# Substitutions in an antibody Fv designed against NapD

The target is the chaperone NapD from Gammaproteobacteria: MSLPEAHISSLLVQVSPEHLSQTQELILEFKEAEIYGVSEVGKIVVVLETQTEGFISDIIGKISDMPGVLGATMVYHQIDSEPTESAESTNLPPYKKECVSEEQV

The starting Fv, with heavy (H:) and light (L:) chains each numbered sequentially: VH: EVQLVESGGGLVQPDGSLRLSCAVSGYTDFEYRVLNWIRQTPGKGLEWVASVQPFDDTRYNPSVKGRITISRDGSKNTFYLQMNSLRAEDTAVYYCAKTEKLRGSHPFDVWGQGTLVTVSS VL: DIQLTQSPSSLSASVGDRVTITCRASKSLRSFFGNYLNWYQQKPGRAPKLLIYAASNLHSGVPSRFSGSGSGTHFTLTISSLQPEDFATYYCQQGRYDPYTFGQGTKVEIK

Here is the predicted structure of the unmutated complex.
């Protein structure tokens, strides 16, 4: 059964610089996750959209277990109690940046 | 380059069992990757069957839950579809496919060539 | 389950024609990250090939004559100038809700 609410969370992921590219690829394997910011010193801003708060904790734990990840911390959490069925209700969090793939260019 | 190769298809009797394999090459960190089975019939078209998620979480189409199990073996870079209690409606070409990590959709970007499963007496 | 209905189910067109295929979803596919609607091309005897992801983004290696648009529940795939190699069946697919679902397909025949 799906819940009527959506959880929007932002994570700050710290990773060793040599694992930065790998970690981005692995984070994006989570269907709930998108990358909104990356720094060359190993900080990744990840935004999650989940159906329950429990999925957030599970994903944080899994990201923390990835090679080279020093930590993953939720820095923002918003609950949308009436998730939209239409296009006009979607908002981006304040952390949004064009990021992903810079090191691939 | 990621490549996926299915095997294990064939003819099986109703209520029988069959295990499909998908050998994956060109993919590192296999245990974290999302891998999928999708099947196709002339009458029903394309149907997503199951996915293995990072750290071996699994997701299933409700139409097959309880009869079909997806799993993976990181030591062999292979994942599997175990199908039990097979019915005529399970006759299809089965594809394995990877999820692409493109923002905003996670499509299926690389597919195997398919393996045919036929359920008939 | 989210139903995706494609229109038309089939069409015949000449080389050079503009072709438009629509996909209607029974529930909005828009999420916080955008629209979870993808388009695939499938030729006989072959696996599907990704064309468009997230409603409007052209996948790498796909000719620029293909484009996608729409949001929410209504989406279109357009082939601006049909070529002989575009004879195929086209599918839309949603990735927002479990189970992931595909449209019934649109067969494009070249006259």
């Amino acid at each position: 059964m799906s819940l009527p609410e959506a959880h929007i969370s932002s994570l700050l992921v710290q990773v060793s610089p040599e694992h930065l590219s790998q970690t981005q690829e692995l984070i994006l394997e989570f269907k709930e996750a998108e990358i909104y910011g990356v720094s060359e010193v190993g900080k990744i801003v990840v935004v999650l959209e989940t159906q329950t708060e429990g999925f957030i904790s599970d994903i944080i734990g899994k990201i923390s277990d990835m090679p080279g990840v020093l930590g993953a911390t939720m820095v923002y959490h918003q609950i949308d109690s009436e998730p939209t069925e239409s296009a006009e209700s979607t908002n981006l969090p304040p952390y949004k940046k064009e990021c992903v793939s810079e090191e691939q260019v | 380059e990621v490549q996926l190769v299915e095997s294990g298809g064939g003819l099986v009797q109703p209520d029988g069992s069959l295990r499909l394999s998908c050998a994956v090459s060109g993919y590192t960190d296999f245990e974290y990757r999302v891998l999928n089975w999708i099947r196709q019939t002339p009458g029903k078209g394309l149907e997503w069957v199951a996915s293995v998620q990072p750290f071996d979480d699994t997701r299933y189409n409700p139409s097959v839950k309880g009869r079909i199990t997806i799993s993976r073996d990181g030591s062999k870079n292979t994942f599997y579809l175990q199908m039990n209690s097979l019915r005529a409606e399970d006759t299809a070409v089965y594809y394995c496919a990877k999820t692409e990590k493109l923002r905003g959709s996670h499509p299926f970007d690389v597919w195997g060539q398919g393996t045919l499963v036929t359920v008939s007496s | 389950d989210i139903q995706l209905t494609q229109s038309p189910s089939s069409l015949s067109a000449s080389v050079g024609d503009r072709v438009t295929i629509t996909c209607r979803a029974s529930k909005s596919l828009r999420s916080f990250f955008g629209n979870y609607l993808n388009w695939y091309q499938q030729k006989p005897g072959r696996a599907p090939k990704l064309l468009i992801y997230a409603a409007s983004n052209l996948h790498s290696g796909v000719p620029s004559r293909f484009s996608g648009s729409g949001s929410g529940t209504h989406f279109t795939l357009t082939i601006s100038s049909l070529q002989p190699e575009d004879f195929a069946t086209y599918y839309c697919q949603q990735g927002r809700y479990d189970p992931y679902t595909f449209g019934q397909g649109t067969k494009v025949e070249i006259k």

Structures and outcomes alike are computed, not measured: each effect reflects how a predicted interface scores.

## CDR-H2, CDR-H1 and CDR-L1

What happens when H:D57N turns an acid in CDR-H2 into its amide?

Prediction: Predicted affinity falls sharply. H:Asp57 forms a salt bridge with target Lys62, despite lying near target Asp58, and with asparagine the complex cannot be modelled with confidence. The two side chains are similar in size, so the attraction to Lys62 probably outweighs the repulsion from Asp58. The starting design remains the baseline.

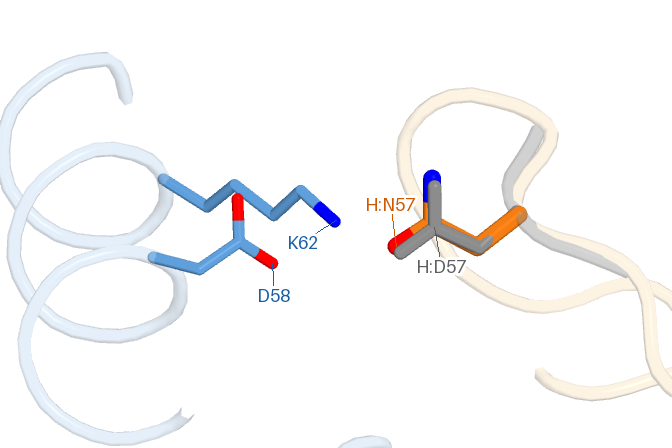
H:D57N laid onto the earlier pose, with the old side chain gray, the new one orange, and target Asp58 and Lys62 blue. Here and below, any dashes link polar atoms that lie close in one sampled model; the description keeps to bonds found in a majority of the models.

How does a charge reversal in CDR-H1, H:R33D, fare?

Prediction: It is computed to be strongly unfavorable. H:Arg33 makes salt bridges with Glu25 and Glu29 on a target helix and also packs against Glu29. The variant has no reliable pose, but an aspartate would presumably repel both glutamates.

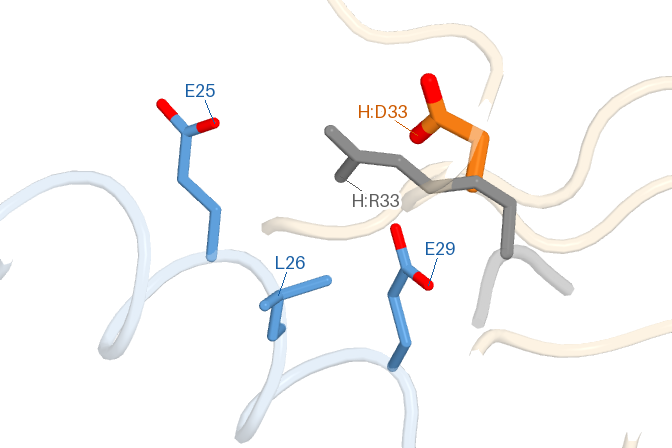
H:R33D with target Glu25, Leu26 and Glu29.

What follows from combining H:R33W with L:S28Q and L:F33R in CDR-L1?

Prediction: The variant is far inferior by the score, and its placement is uncertain. Tryptophan cannot supply the salt bridges of H:Arg33, while L:Ser28 only grazes target Glu85 in the baseline. L:Phe33 lies across target Ala33, Glu34, Tyr36, Val47, Leu48 and Glu49, a strand surface that may suit a ring better than a flexible cation. No single substitution can be blamed.

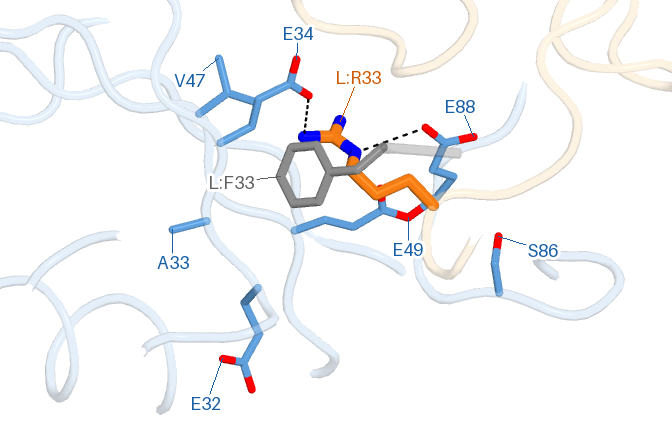
L:F33R with nearby target residues, including Ala33, Glu34, Val47 and Glu49.

## Around target Glu29 and Lys31

What does L:R96Y do in CDR-L3?

Prediction: Predicted affinity rises. The arginine makes only glancing contact with target Glu49, whereas tyrosine packs against it, hydrogen-bonds to it and adds a backbone hydrogen bond with target Lys31. Elsewhere, L:Arg30 gains a salt bridge with target Glu88. A well-seated polar ring seems to be worth more here than a loosely placed opposite charge. This variant becomes the baseline.

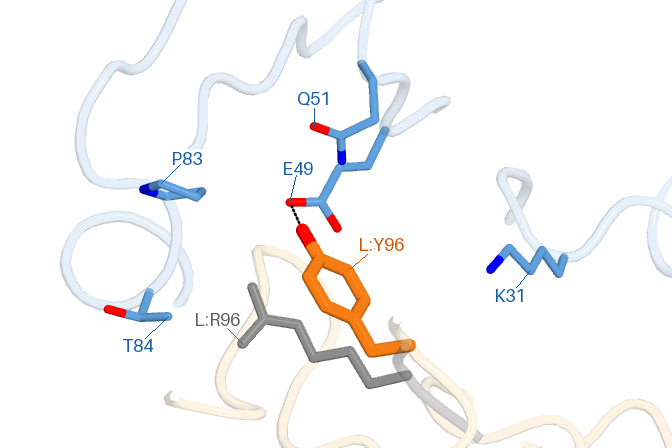
L:R96Y with target residues including Lys31, Glu49 and Gln51.

What is the effect of H:R33K, which keeps the positive charge in CDR-H1?

Prediction: Predicted affinity decreases steeply. Lysine retains the packing and salt bridge with target Glu29 but loses the bridge to Glu25. H:Asp29 also lets go of target Gln22, and H:Val34 stops packing against Glu29. Charge alone appears insufficient, perhaps because arginine's broad guanidinium group is needed to engage both glutamates.

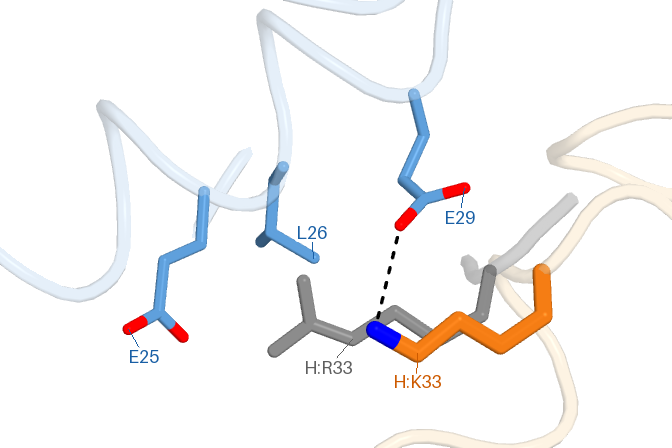
H:R33K with target Glu25, Leu26 and Glu29.

How does the design respond to H:H106F in CDR-H3?

Prediction: The substitution is predicted to be helpful. Histidine rests against target Lys31, and phenylalanine extends that packing to Glu29, plausibly because a larger, nonpolar ring better covers the aliphatic parts of these residues. H:Arg103 gains contacts with target Leu92 and Tyr95, although L:Asp98 loses a salt bridge with Lys31. H:H106F joins the baseline.

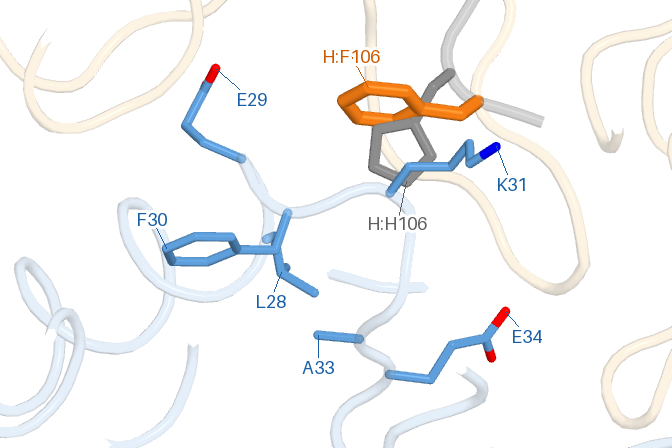
H:H106F with target residues including Leu28, Glu29, Phe30 and Lys31.

## The CDR-H1 side of the interface

What comes of H:Y27N, which trades a CDR-H1 ring for a small amide?

Prediction: It is predicted to be very harmful. H:Tyr27 only brushes target Glu29, and asparagine has no lasting target contact, so direct contacts hardly explain so large an effect. The pose shifts, however: packing on target Gln22 and Pro67 is lost, as is the salt bridge from H:Arg103 to target Glu34, and H:Glu100 approaches the like-charged Glu29. The tyrosine may support the shape of its loop.

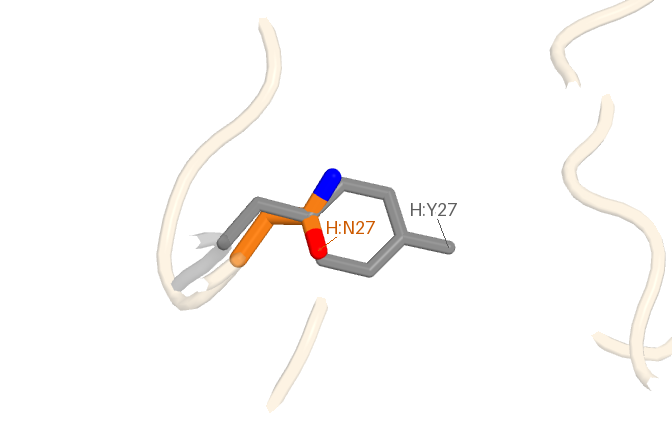
H:Y27N with the old binder laid onto the new pose and no target residue near enough to draw.

How do H:D29E and H:R33L in CDR-H1 fare together with L:Y36D in CDR-L1?

Prediction: Predicted affinity falls a long way. In the baseline, H:Asp29 hydrogen-bonds to target Gln22 and packs against Gln22 and Leu26, H:Arg33 holds its glutamates, and L:Tyr36 skims target Lys31 and Glu34. In the variant the binder moves, and none of the new residues keeps a steady hold on the target. Losing the arginine could suffice, given its single substitutions, but is not isolated here.

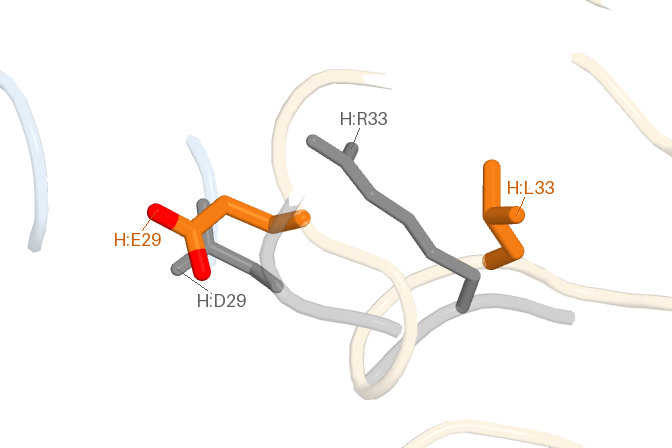
H:D29E and H:R33L with the old binder laid onto the new pose and no target residue within drawing range.

What does H:Y32H, an exchange of rings in CDR-H1, do?

Prediction: The variant is inferior by the score. Tyrosine spans target Leu26 and Pro67, while histidine reaches only Leu26. H:Arg103 also loses contacts, including its salt bridge with target Glu34. The smaller, more polar ring probably covers this hydrophobic patch less well.

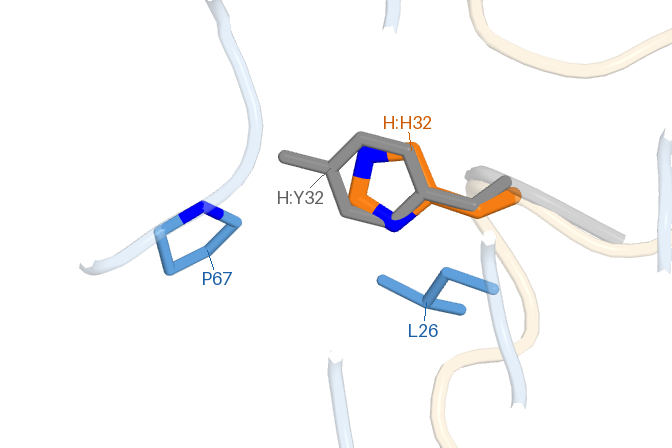
H:Y32H with target Leu26 and Pro67.

## CDR-H3 and CDR-L1

What results from H:K98Y in CDR-H3 with L:F32L and L:F33W in CDR-L1?

Prediction: The combination is computed to be highly unfavorable and yields no trustworthy pose. H:Lys98 has no persistent target contact, but both phenylalanines lie on the target's strands, where L:Phe32 packs against Ile8 and Glu49 and makes a backbone hydrogen bond with Glu49. Shrinking one and enlarging the other may spoil that fit, though an indirect effect of H:K98Y is also possible.

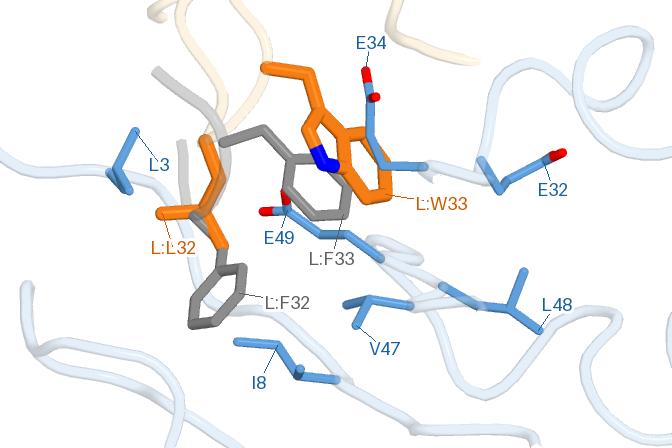
L:F33W and L:F32L with target residues including Ile8, Glu34, Val47, Leu48 and Glu49.

What results from H:T99S and H:E100K in CDR-H3 with L:Y36I in CDR-L1?

Prediction: Predicted affinity increases. Of the old residues only L:Tyr36 even grazes the target, and none of the new ones contacts it steadily, so the effect looks indirect. H:Lys101 gains hydrogen bonds to the backbone of target Leu28 and Phe30 in place of one to Lys31, and L:Asp98 recovers its salt bridge with Lys31. H:Lys101 and H:Arg103 both lose salt bridges with target Glu34. Replacing an acid with a base may suit this acidic target, but the substitutions cannot be separated. All three enter the baseline.

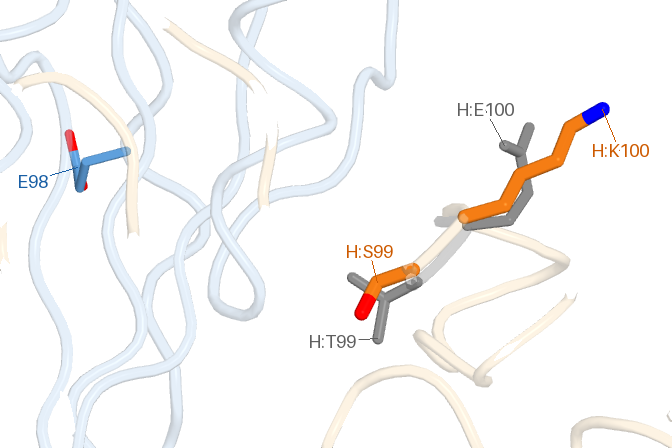
H:E100K and H:T99S with target Glu98.

What happens when L:S31G removes a side chain from CDR-L1?

Prediction: The substitution is predicted to be harmless, with essentially no change. Serine and glycine alike make only marginal contact with target Glu49, suggesting that the hydroxyl contributes little. L:Gly95 gains a backbone hydrogen bond with target Lys31, while L:Phe33 loses its packing on target Leu48. The baseline keeps its serine.

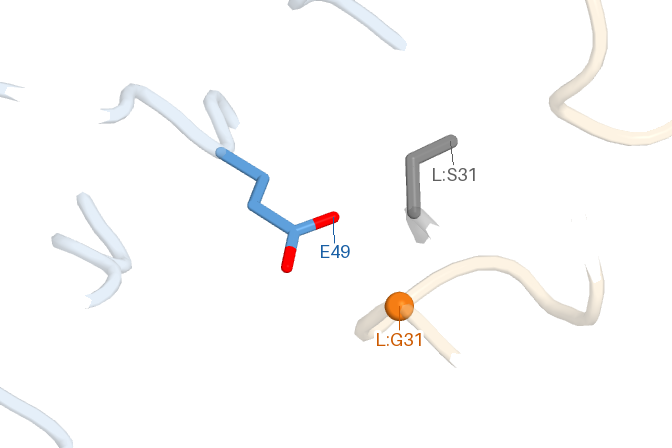
L:S31G with target Glu49.

How does a variant carrying H:R33N, L:F33W and, in CDR-H3, H:K101L compare?

Prediction: It is greatly inferior by the score, and no dependable complex emerges. Asparagine lacks the charge and reach of H:Arg33. H:Lys101 hydrogen-bonds to the backbone of target Leu28, Phe30 and Ala33, which a leucine side chain cannot do, and tryptophan may crowd the site of L:Phe33. Any of these could contribute.

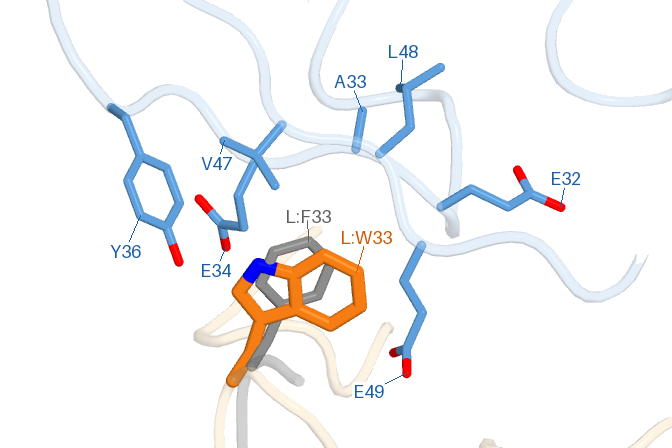
L:F33W laid onto the earlier pose, with target residues including Glu34, Tyr36, Val47, Leu48 and Glu49.

## CDR-H1, CDR-H2 and CDR-L3

What is the effect of H:Y27K in CDR-H1 with H:P54E and H:D57S in CDR-H2?

Prediction: Predicted affinity decreases greatly. H:Pro54 packs against target Glu29 and Phe30. Its replacement touches Leu26 and makes a backbone hydrogen bond with Glu29, but also puts a negative charge beside that acid. H:Ser57 packs against and hydrogen-bonds to target Lys62 without the salt bridge, and H:Lys27 loses the tyrosine's faint contact with Glu29. Despite new packing by H:Gln53 and H:Arg59, H:Arg33 loses its bridge to target Glu25, and H:Asp29 loses contacts with Gln22 and Leu26. Poorer charge pairing is a plausible joint cause.

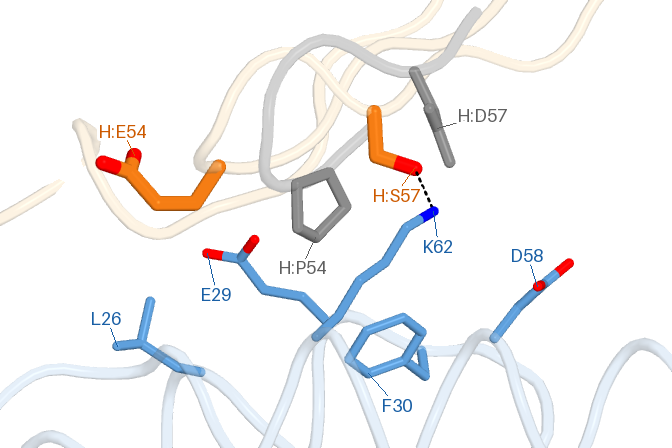
H:P54E and H:D57S with target Leu26, Glu29, Phe30, Asp58 and Lys62.

How does H:Y32L in CDR-H1 fare alongside L:G95K and L:Y97W in CDR-L3?

Prediction: The set is computed to be unfavorable. Leucine, like histidine before it, keeps target Leu26 but misses Pro67, which suggests that reach matters here. L:Lys95 grazes target Lys31 as the glycine does, and L:Trp97 swaps a faint contact with Lys31 for one with target Gln51. L:Asp98 loses its salt bridge with Lys31, and easing the repulsion between H:Asp29 and target Glu25 apparently does not compensate.

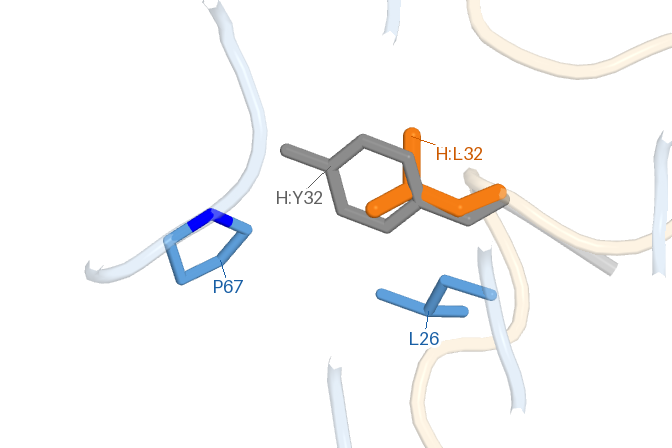
H:Y32L with target Leu26 and Pro67.

## The whole interface

The best design carries L:R96Y, H:H106F, H:T99S, H:E100K and L:Y36I. Its interface is modelled with confidence, and its predicted affinity is far above that of the start.

Its sequence is: VH: EVQLVESGGGLVQPDGSLRLSCAVSGYTDFEYRVLNWIRQTPGKGLEWVASVQPFDDTRYNPSVKGRITISRDGSKNTFYLQMNSLRAEDTAVYYCAKSKKLRGSFPFDVWGQGTLVTVSS VL: DIQLTQSPSSLSASVGDRVTITCRASKSLRSFFGNILNWYQQKPGRAPKLLIYAASNLHSGVPSRFSGSGSGTHFTLTISSLQPEDFATYYCQQGYYDPYTFGQGTKVEIK

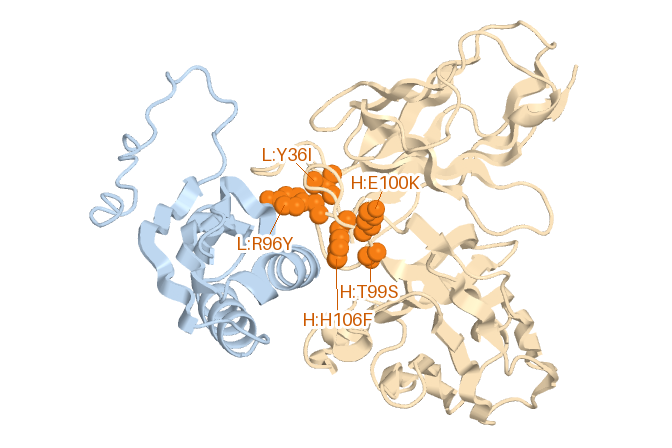
The final complex, with the target pale blue, the binder pale orange and the side chains that differ from the start as orange spheres.

Along the NapD helices, the predictions favor an arginine at H:33 to engage Glu25 and Glu29, an aspartate at H:57 opposite Lys62, and a tyrosine at H:32 to span Leu26 and Pro67. Around target Lys31, they favor aromatic packing: phenylalanine at H:106, and tyrosine at L:96, where it also hydrogen-bonds to target Glu49.

The best model also keeps L:Phe32 and L:Phe33 on the target's strands, H:Lys101 against its backbone, and H:Asp29 and H:Pro54 beside the acidic helix, although these positions are varied only in combinations. The predictions argue against replacing H:Arg33, even with lysine, against neutralizing H:Asp57, and against shortening H:Tyr32. They also favor keeping H:Tyr27, which appears to matter despite scarcely meeting the target.